# Exploring a nanobody against a Porphyromonas DUF1858 domain-containing protein

Target sequence: MTDTTPLLITPETKVGTMLDRYPELIDTLVSLSDRYRNLTNPILRKSVAPRTPLKLAAQMGGVDLALLVNTLRQAVGQPLLDLPK

Starting nanobody, numbered sequentially along the chain: EVQLVESGGGLVKPGGSLRLSCAASGFTVDRAVLAWFRQAPGKEREFVSAIFTDGKTYYADSVKGRFTISRDNAKNSLYLQMNSLRAEDTAVYYCAALPVGRGYQRRPRTFVWGQGTLVTVSS

In silico complex, binder last:
Amino acid sequence: MTDTTPLLITPETKVGTMLDRYPELIDTLVSLSDRYRNLTNPILRKSVAPRTPLKLAAQMGGVDLALLVNTLRQAVGQPLLDLPK
Amino acid sequence: EVQLVESGGGLVKPGGSLRLSCAASGFTVDRAVLAWFRQAPGKEREFVSAIFTDGKTYYADSVKGRFTISRDNAKNSLYLQMNSLRAEDTAVYYCAALPVGRGYQRRPRTFVWGQGTLVTVSS
């Protein structure tokens, strides 16, 4: 199945949607904050991540939003966003 | 293998300046997200500054206007110029890199960290 719609990573992107498309980004998240290790649990991944936008994930992990979003974007080759802190 | 070696830490009086250097090997610095973090004793690791592959820079509010991140592609190095230093800047400073867009058998999807360099700001 070819996905022709690019998934843009923004503050509004749901963590679950992002990790479904780019599963390797879990390692990137954990490297930014140990608090994200909870997402390696498949039950929490399926229950919490689909409802959590990156802007909320940044607060939950104690990570700057711009750092979080732009690191993830750079890891998958997306242009950086000009984000407020 | 990706390696980062920090240098330039030391003892400095408040209001002084230091320049930290980070020599990178195993990747080219223009193809990585590069960052400085710091950790004071008893505190969580804190973001300081980042420079992305397109050269855009980002700073924590606590250092904005005082610290400048830069990279030198020819020397494959990352720098942090620290001016107007304060006691609260005392910490071990870590260079970190997330190489991107380069294929090797294991994707570098995590930051690689240097060993750290101690900066002490004390009168």

All structures and changes in binding here are computed predictions, not measurements.

## Round 1

Is D54Q with Q105S predicted to enhance affinity, reduce it or leave it alone? To enhance it, so both replacements enter the working design.

Binder position 54, in CDR2, only grazes target L80 before and after, while position 105, in CDR3, has no lasting contact. Binder K64 approaches the like-charged target K85. These contacts do not explain the gain.

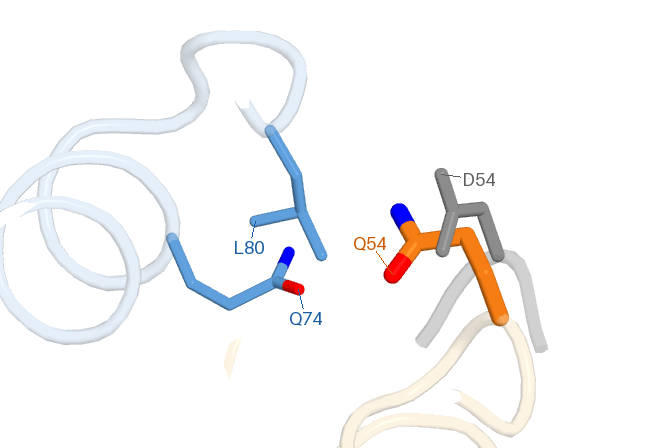
D54Q near target Q74 and L80, with the old side chain gray, the new one orange and target residues blue. Dashes in these pictures mark polar contacts in a single prediction; only those that persist from model to model count as bonds in the text.

## Round 2

Does F52Y with V100L tighten predicted binding? No, it weakens it, and both are dropped.

Binder F52 rests against target L67, N70, T71 and L80. Tyrosine adds hydrogen bonds to target T71 and the L67 backbone, but the binder shifts and its L98 leaves target A75. Binder position 100 still meets target Q74. Accommodating the hydroxyl may cost more than its bonds return.

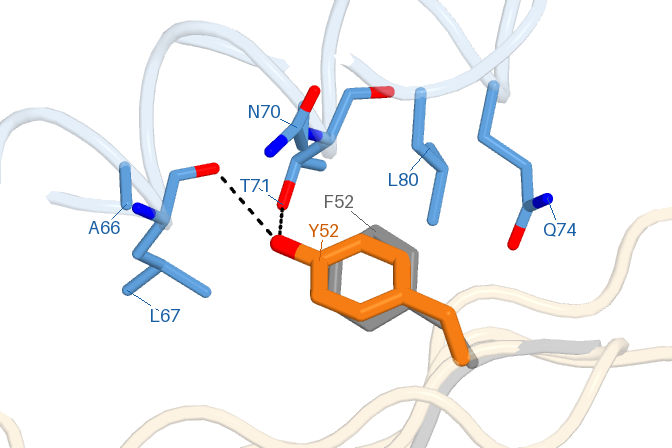
F52Y among target L67, N70, T71, Q74 and L80.

## Round 3

Does V100A with R109Y outperform the working design? No, it is predicted to underperform and is set aside.

In CDR3, alanine gives up most of valine's contact with target Q74. Tyrosine lies against target E24 and A75 and forms backbone hydrogen bonds with T28, where arginine only brushed T28 and A75. Neither replacement can be blamed alone.

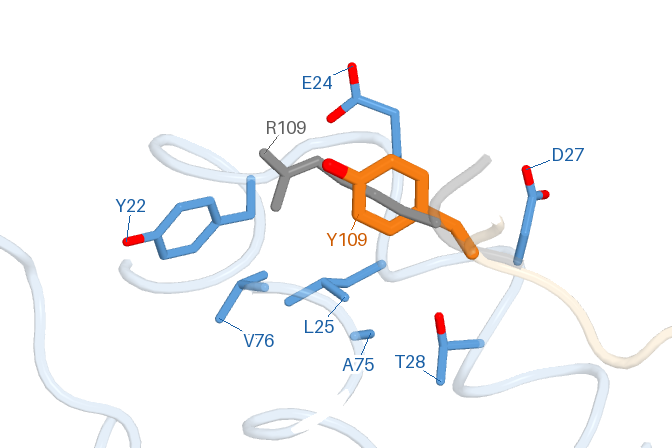
R109Y near target E24, T28 and A75.

## Round 4

Does R107S with R109Y bind more tightly than the working design? No, less tightly in the prediction, so neither stays.

Serine loses a faint CDR3 contact with target A75. Binder Y109 repeats its round 3 contacts and also reaches target L25. Removing two positive charges near the acidic target E24 may outweigh the extra packing.

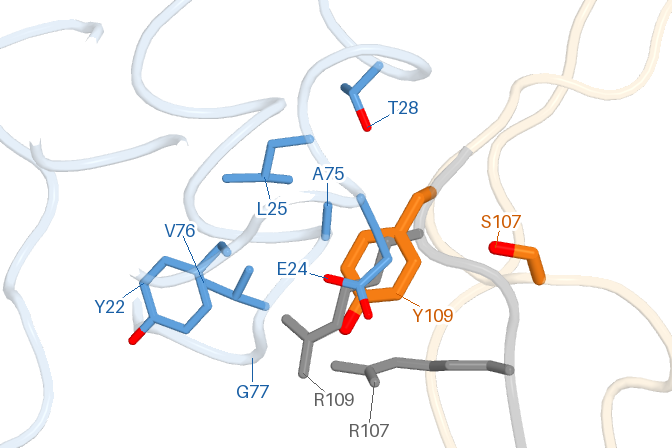
R109Y and R107S near target E24, L25, T28 and A75.

## Round 5

Does A50N with R109H improve recognition of the target? No, predicted recognition worsens, and the working design stands.

Asparagine in CDR2 fits closer to target L67, and histidine meets target E24 and bonds with the T28 backbone. However, the binder shifts: its framework F37 leaves target L32, and its R45 loses bonds to target V30 and D34. Those losses may exceed the local gains.

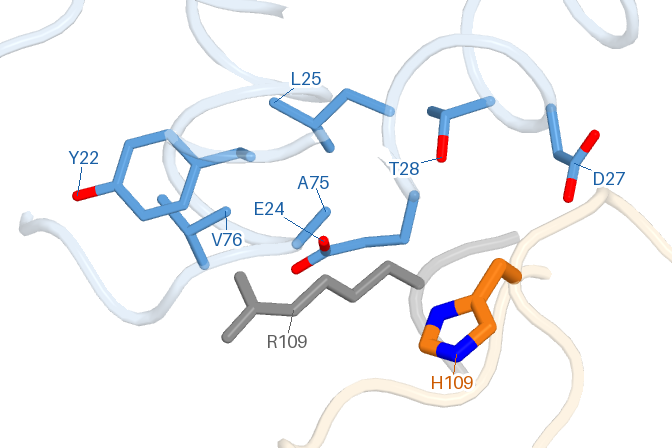
R109H near target E24 and T28.

## Round 6

Is V100S with F111Y affinity-enhancing, affinity-reducing or neutral? Strongly affinity-reducing by prediction, so it is discarded.

Serine maintains contact with target Q74. Binder F111, in CDR3, sits against the helical target residues S31 and T71; tyrosine keeps both and adds hydrogen bonds, while binder W113 leaves target S31. A hydroxyl may be costly to bury here, though the contacts hardly explain so large a drop.

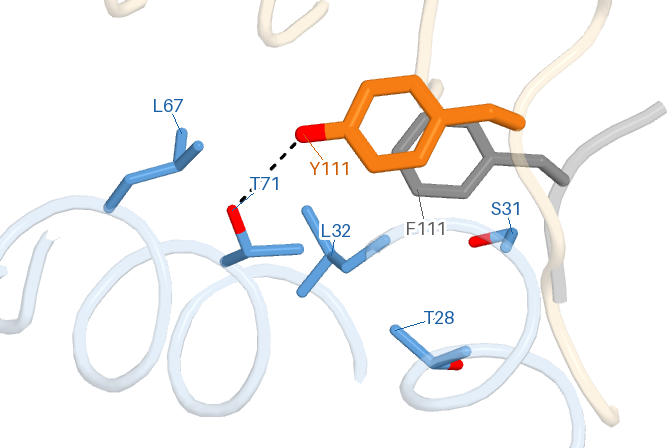
F111Y among target S31, L32 and T71.

## Round 7

Does R107S with F111E hold the target more tightly? No, modelled binding is weaker, and neither is kept.

Serine again loses its light touch on target A75. The binder adopts a different pose, in which glutamate meets target N41 and P42 instead of S31 and T71. A charge probably suits the phenylalanine's site poorly.

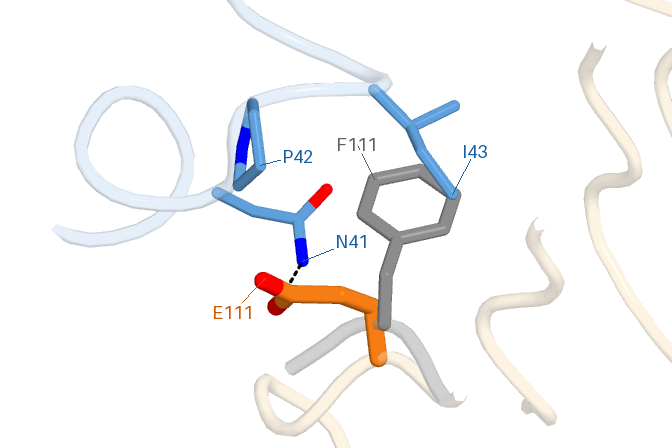
An overlay of F111E near target N41, P42 and I43.

## Round 8

Does V33T with L98Y outperform the working design at binding? No, it is predicted to underperform badly and is dropped.

Threonine in CDR1 trades packing against target Q74 for a hydrogen bond. Tyrosine in CDR3 retains leucine's partners, target T71 and A75, and reaches T28. The binder shifts, losing the same framework contacts as in round 5, perhaps because the ring needs more room.

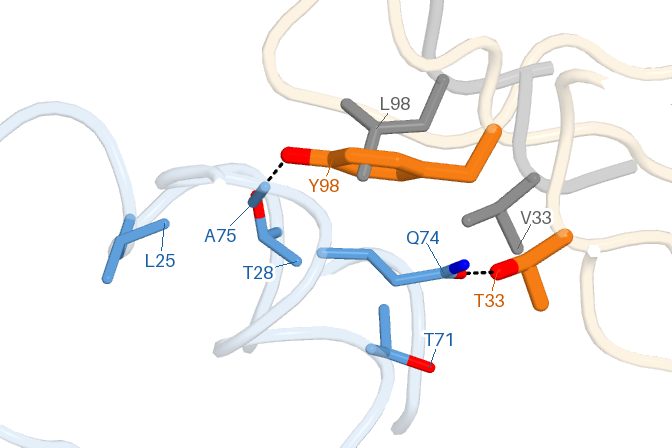
L98Y and V33T near target T28, T71, Q74 and A75.

## Round 9

Is L98F with R109I expected to bind more tightly? No, far less tightly, leaving the working design unchanged.

Phenylalanine adds contact with target Q74, and isoleucine makes a backbone hydrogen bond to target T28. Yet binder V33 loses target Q74, and binder R45 loses target V30 and D34. A second setback with a ring at binder position 98 suggests crowding.

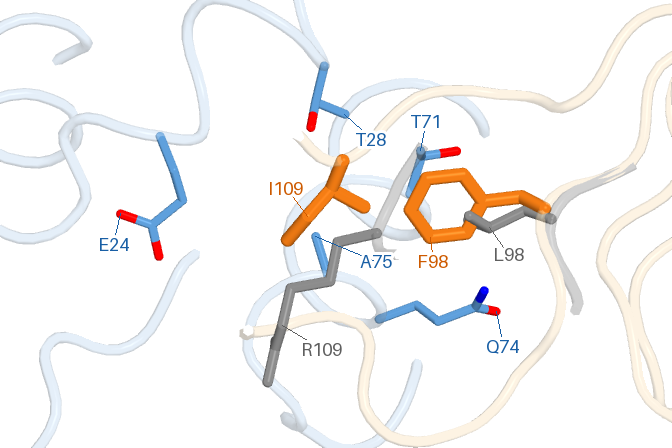
An overlay of L98F and R109I near target T28, T71, Q74 and A75.

## Round 10

Does F52T with Y58W confer better recognition? No, predicted recognition worsens sharply, and both are rejected.

Binder F52 normally spans target L67, N70, T71 and L80, while binder Y58 covers target A66 and L67 and hydrogen-bonds to N70. The variant cannot be placed reliably, so its contacts are unknown. Removing one CDR2 ring and enlarging the other plausibly spoils the fit.

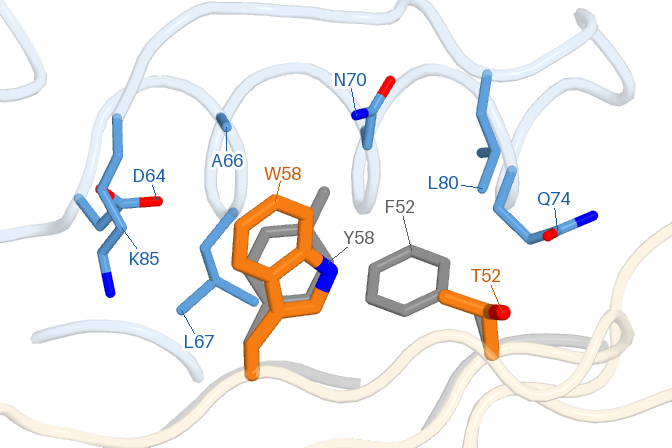
An overlay of Y58W and F52T near target A66, L67, N70 and L80.

## Round 11

Does F52L with Y59F raise, lower or preserve predicted affinity? It lowers it, so neither carries forward.

Leucine holds on to target L80 but loses the helix residues L67, N70 and T71. Binder position 59 loses only a marginal contact with target K85. The lost helix packing seems the likelier cause, suggesting that hydrophobicity alone is insufficient at binder position 52.

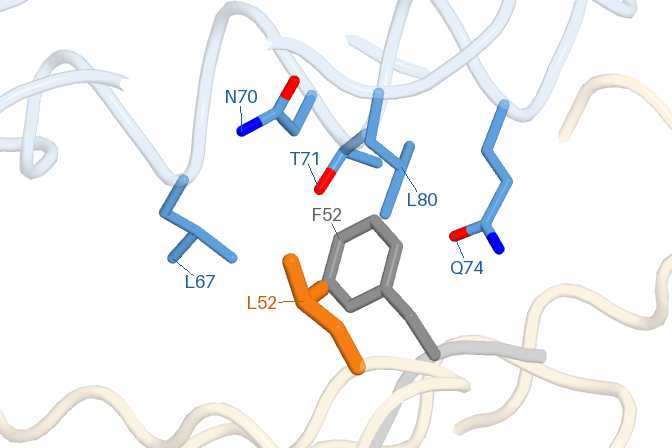
F52L near target L67, N70, T71 and L80.

## Round 12

Does F52H with F111K bind the target more tightly? No, computed binding is much weaker, and the pair is discarded.

Histidine bonds to the target N70 backbone but gives up L67 and T71. Lysine bonds to the target S31 backbone and likewise leaves T71, as the pose shifts. Polar contacts appear to be poor substitutes for the two phenyl rings.

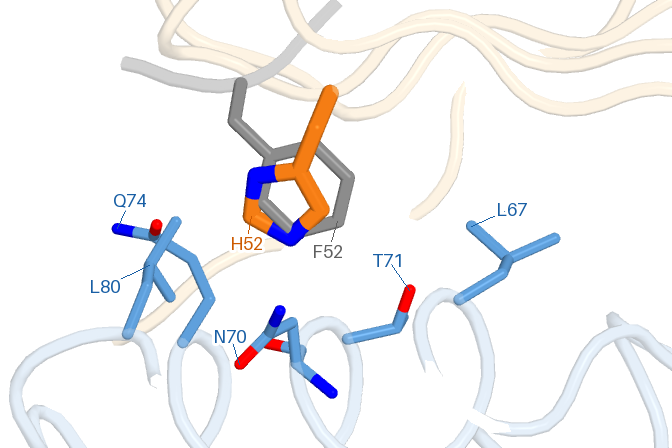
F52H near target L67, N70, T71, Q74 and L80.

## Round 13

Does V100A with Y104G outperform the working design? Yes, it is predicted to, and both replacements are adopted.

Alanine loosens contact with target Q74, but glycine makes a backbone hydrogen bond to target R21, where tyrosine had no stable partner. Binder R31 and L98 gain contacts with target Q74, although binder F37 and R45 lose some of theirs. Glycine's flexibility may let CDR3 settle differently, but its effect is not isolated.

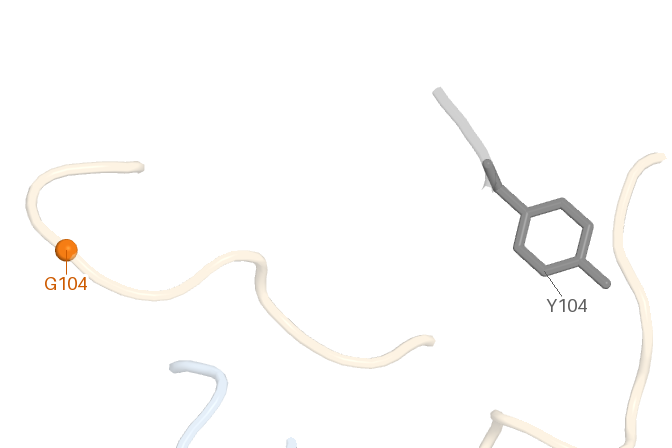
An overlay of Y104G, with no target residue close enough to draw.

## Round 14

Does V33K with R106K bind more tightly than the new working design? No, it is predicted to bind far less tightly and is dropped.

Beforehand, binder V33 presses against target Q74, and binder R106, in CDR3, merely skims target Y22. No dependable pose emerges afterward. A long, charged lysine may not fit the compact valine's place.

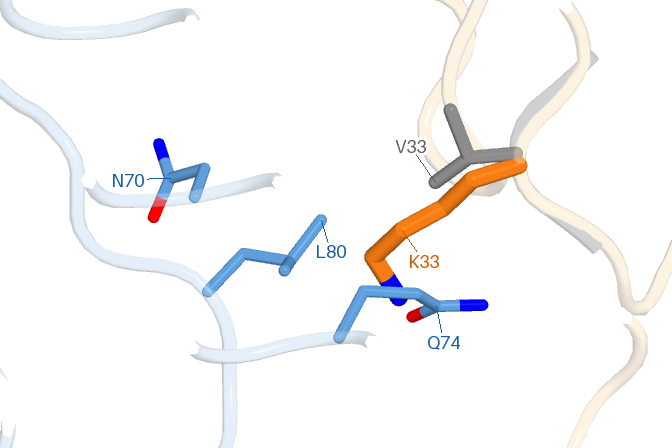
An overlay of V33K near target N70, Q74 and L80.

## Round 15

Does Y58I with A100S improve recognition? No, modelled recognition worsens, so neither stays.

Isoleucine retains target A66 and L67 but loses D64, while serine loses alanine's slight contact with target Q74. The binder shifts and its framework contacts rearrange. Tyrosine's longer reach may help hold CDR2 in position.

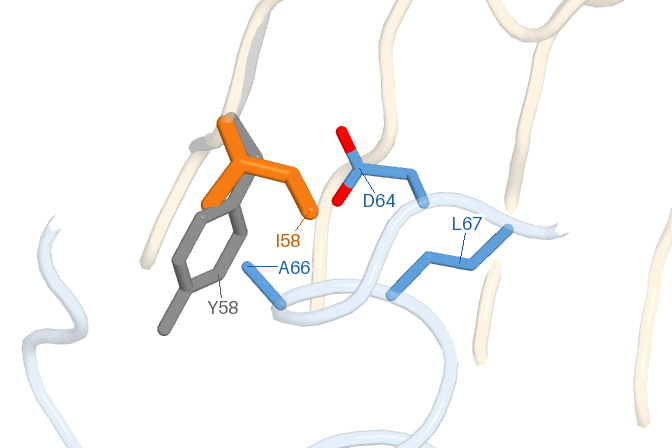
An overlay of Y58I near target D64, A66 and L67.

## Round 16

Is G101L with R106F affinity-enhancing, affinity-reducing or neutral? About neutral by prediction, and the working design is retained.

In CDR3, leucine exchanges glycine's backbone hydrogen bond with target Q74 for packing against V76 and G77. Phenylalanine finds no steady partner in place of target Y22, and binder R107 stops packing against target E24. Gains and losses may cancel.

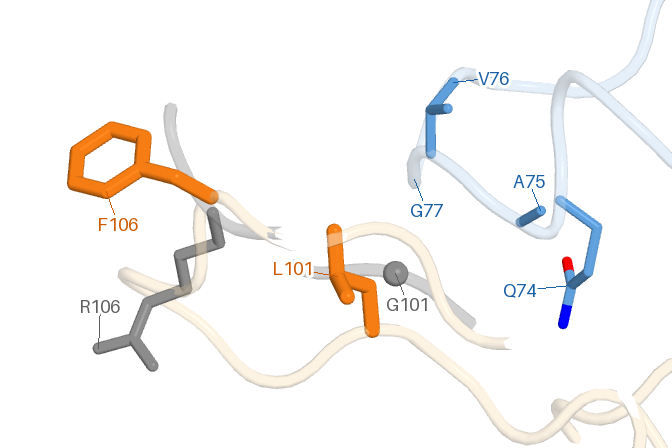
G101L and R106F with target Q74, V76 and G77.

## Round 17

Does A32H with A100K bind the target more tightly? Yes, predicted binding is tighter, and both are kept.

Binder position 32, in CDR1, only grazes target Q74 either way. Lysine reaches the target loop residue G77, whereas alanine just brushed Q74. That reach may help, although the two replacements are not tested separately.

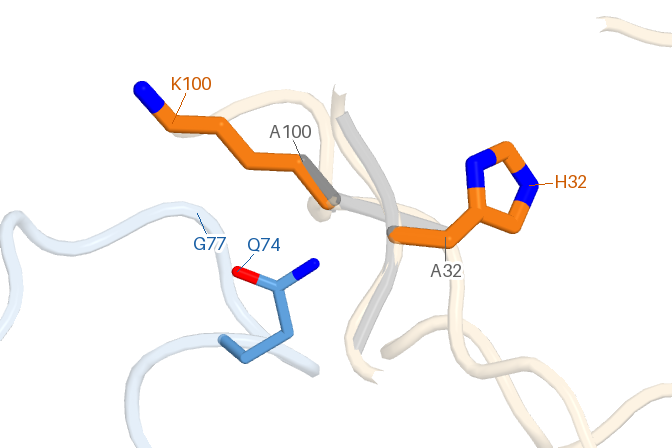
A100K and A32H near target Q74 and G77.

## Round 18

Does F52N with L98Q outperform the working design at binding? No, it is predicted to underperform by a wide margin, and both replacements are dropped.

In the working design, binder F52, in CDR2, covers target L67, N70, T71 and L80. Binder L98, in CDR3, lies against target T71, Q74 and A75, and its backbone hydrogen-bonds to Q74. The variant's placement is too uncertain to reveal new contacts. Putting polar amides in place of both hydrophobic side chains probably undermines the packing along this target helix.

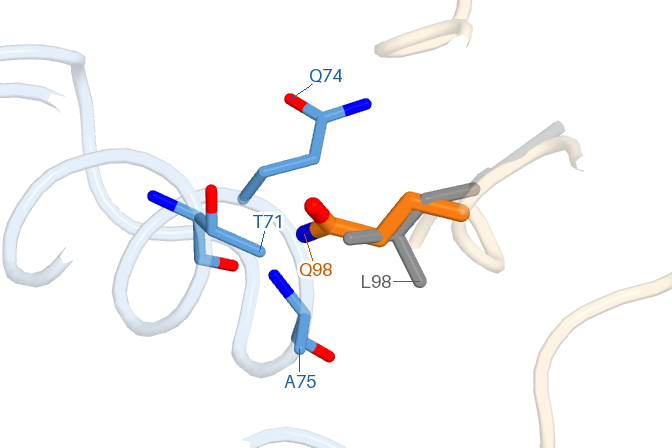
An overlay of L98Q near target T71, Q74 and A75.

## The resulting design

The best design overall comes from round 17. It carries A32H, D54Q, V100K, Y104G and Q105S, and is predicted to bind far better than the starting nanobody.

Final sequence: EVQLVESGGGLVKPGGSLRLSCAASGFTVDRHVLAWFRQAPGKEREFVSAIFTQGKTYYADSVKGRFTISRDNAKNSLYLQMNSLRAEDTAVYYCAALPKGRGGSRRPRTFVWGQGTLVTVSS

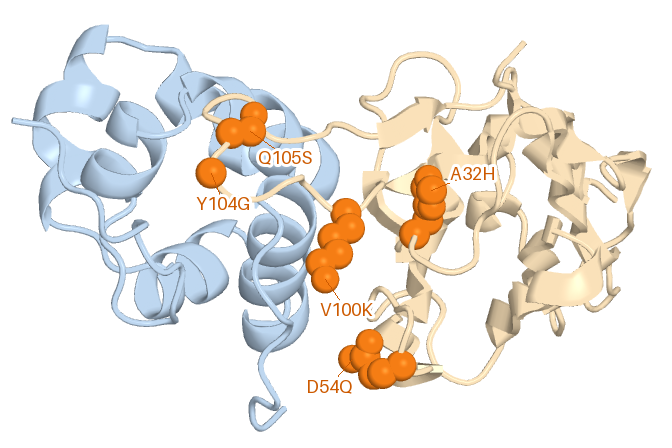
The final complex, with the target pale blue, the binder pale orange and side chains that differ from the start as orange spheres.

## What does this target want from a binder?

The predictions favor close, largely nonpolar packing along the target helix from A66 to V76. On the binder, that means compact V33, aromatic F47, F52, Y58 and F111, and aliphatic L98. Binder F37 and F111 also cover target S31.

They also favor a CDR3 that engages through its backbone: binder G101, G103 and R109 hydrogen-bond to the backbones of target Q74, V76 and A75, respectively. Binder P108 nestles against target Y22, E24, L25 and A75, while binder R107 and E44 form salt bridges with target E24 and R37, respectively.

Because replacements come in pairs, individual preferences remain inferences. The predictions argue against replacing binder F52, Y58, R109 or F111, placing a ring at 98, or making 33 or 98 polar, even when new hydrogen bonds appear. They favor preserving that core and adjusting its edges, as with a long lysine at binder position 100 and a flexible glycine at 104.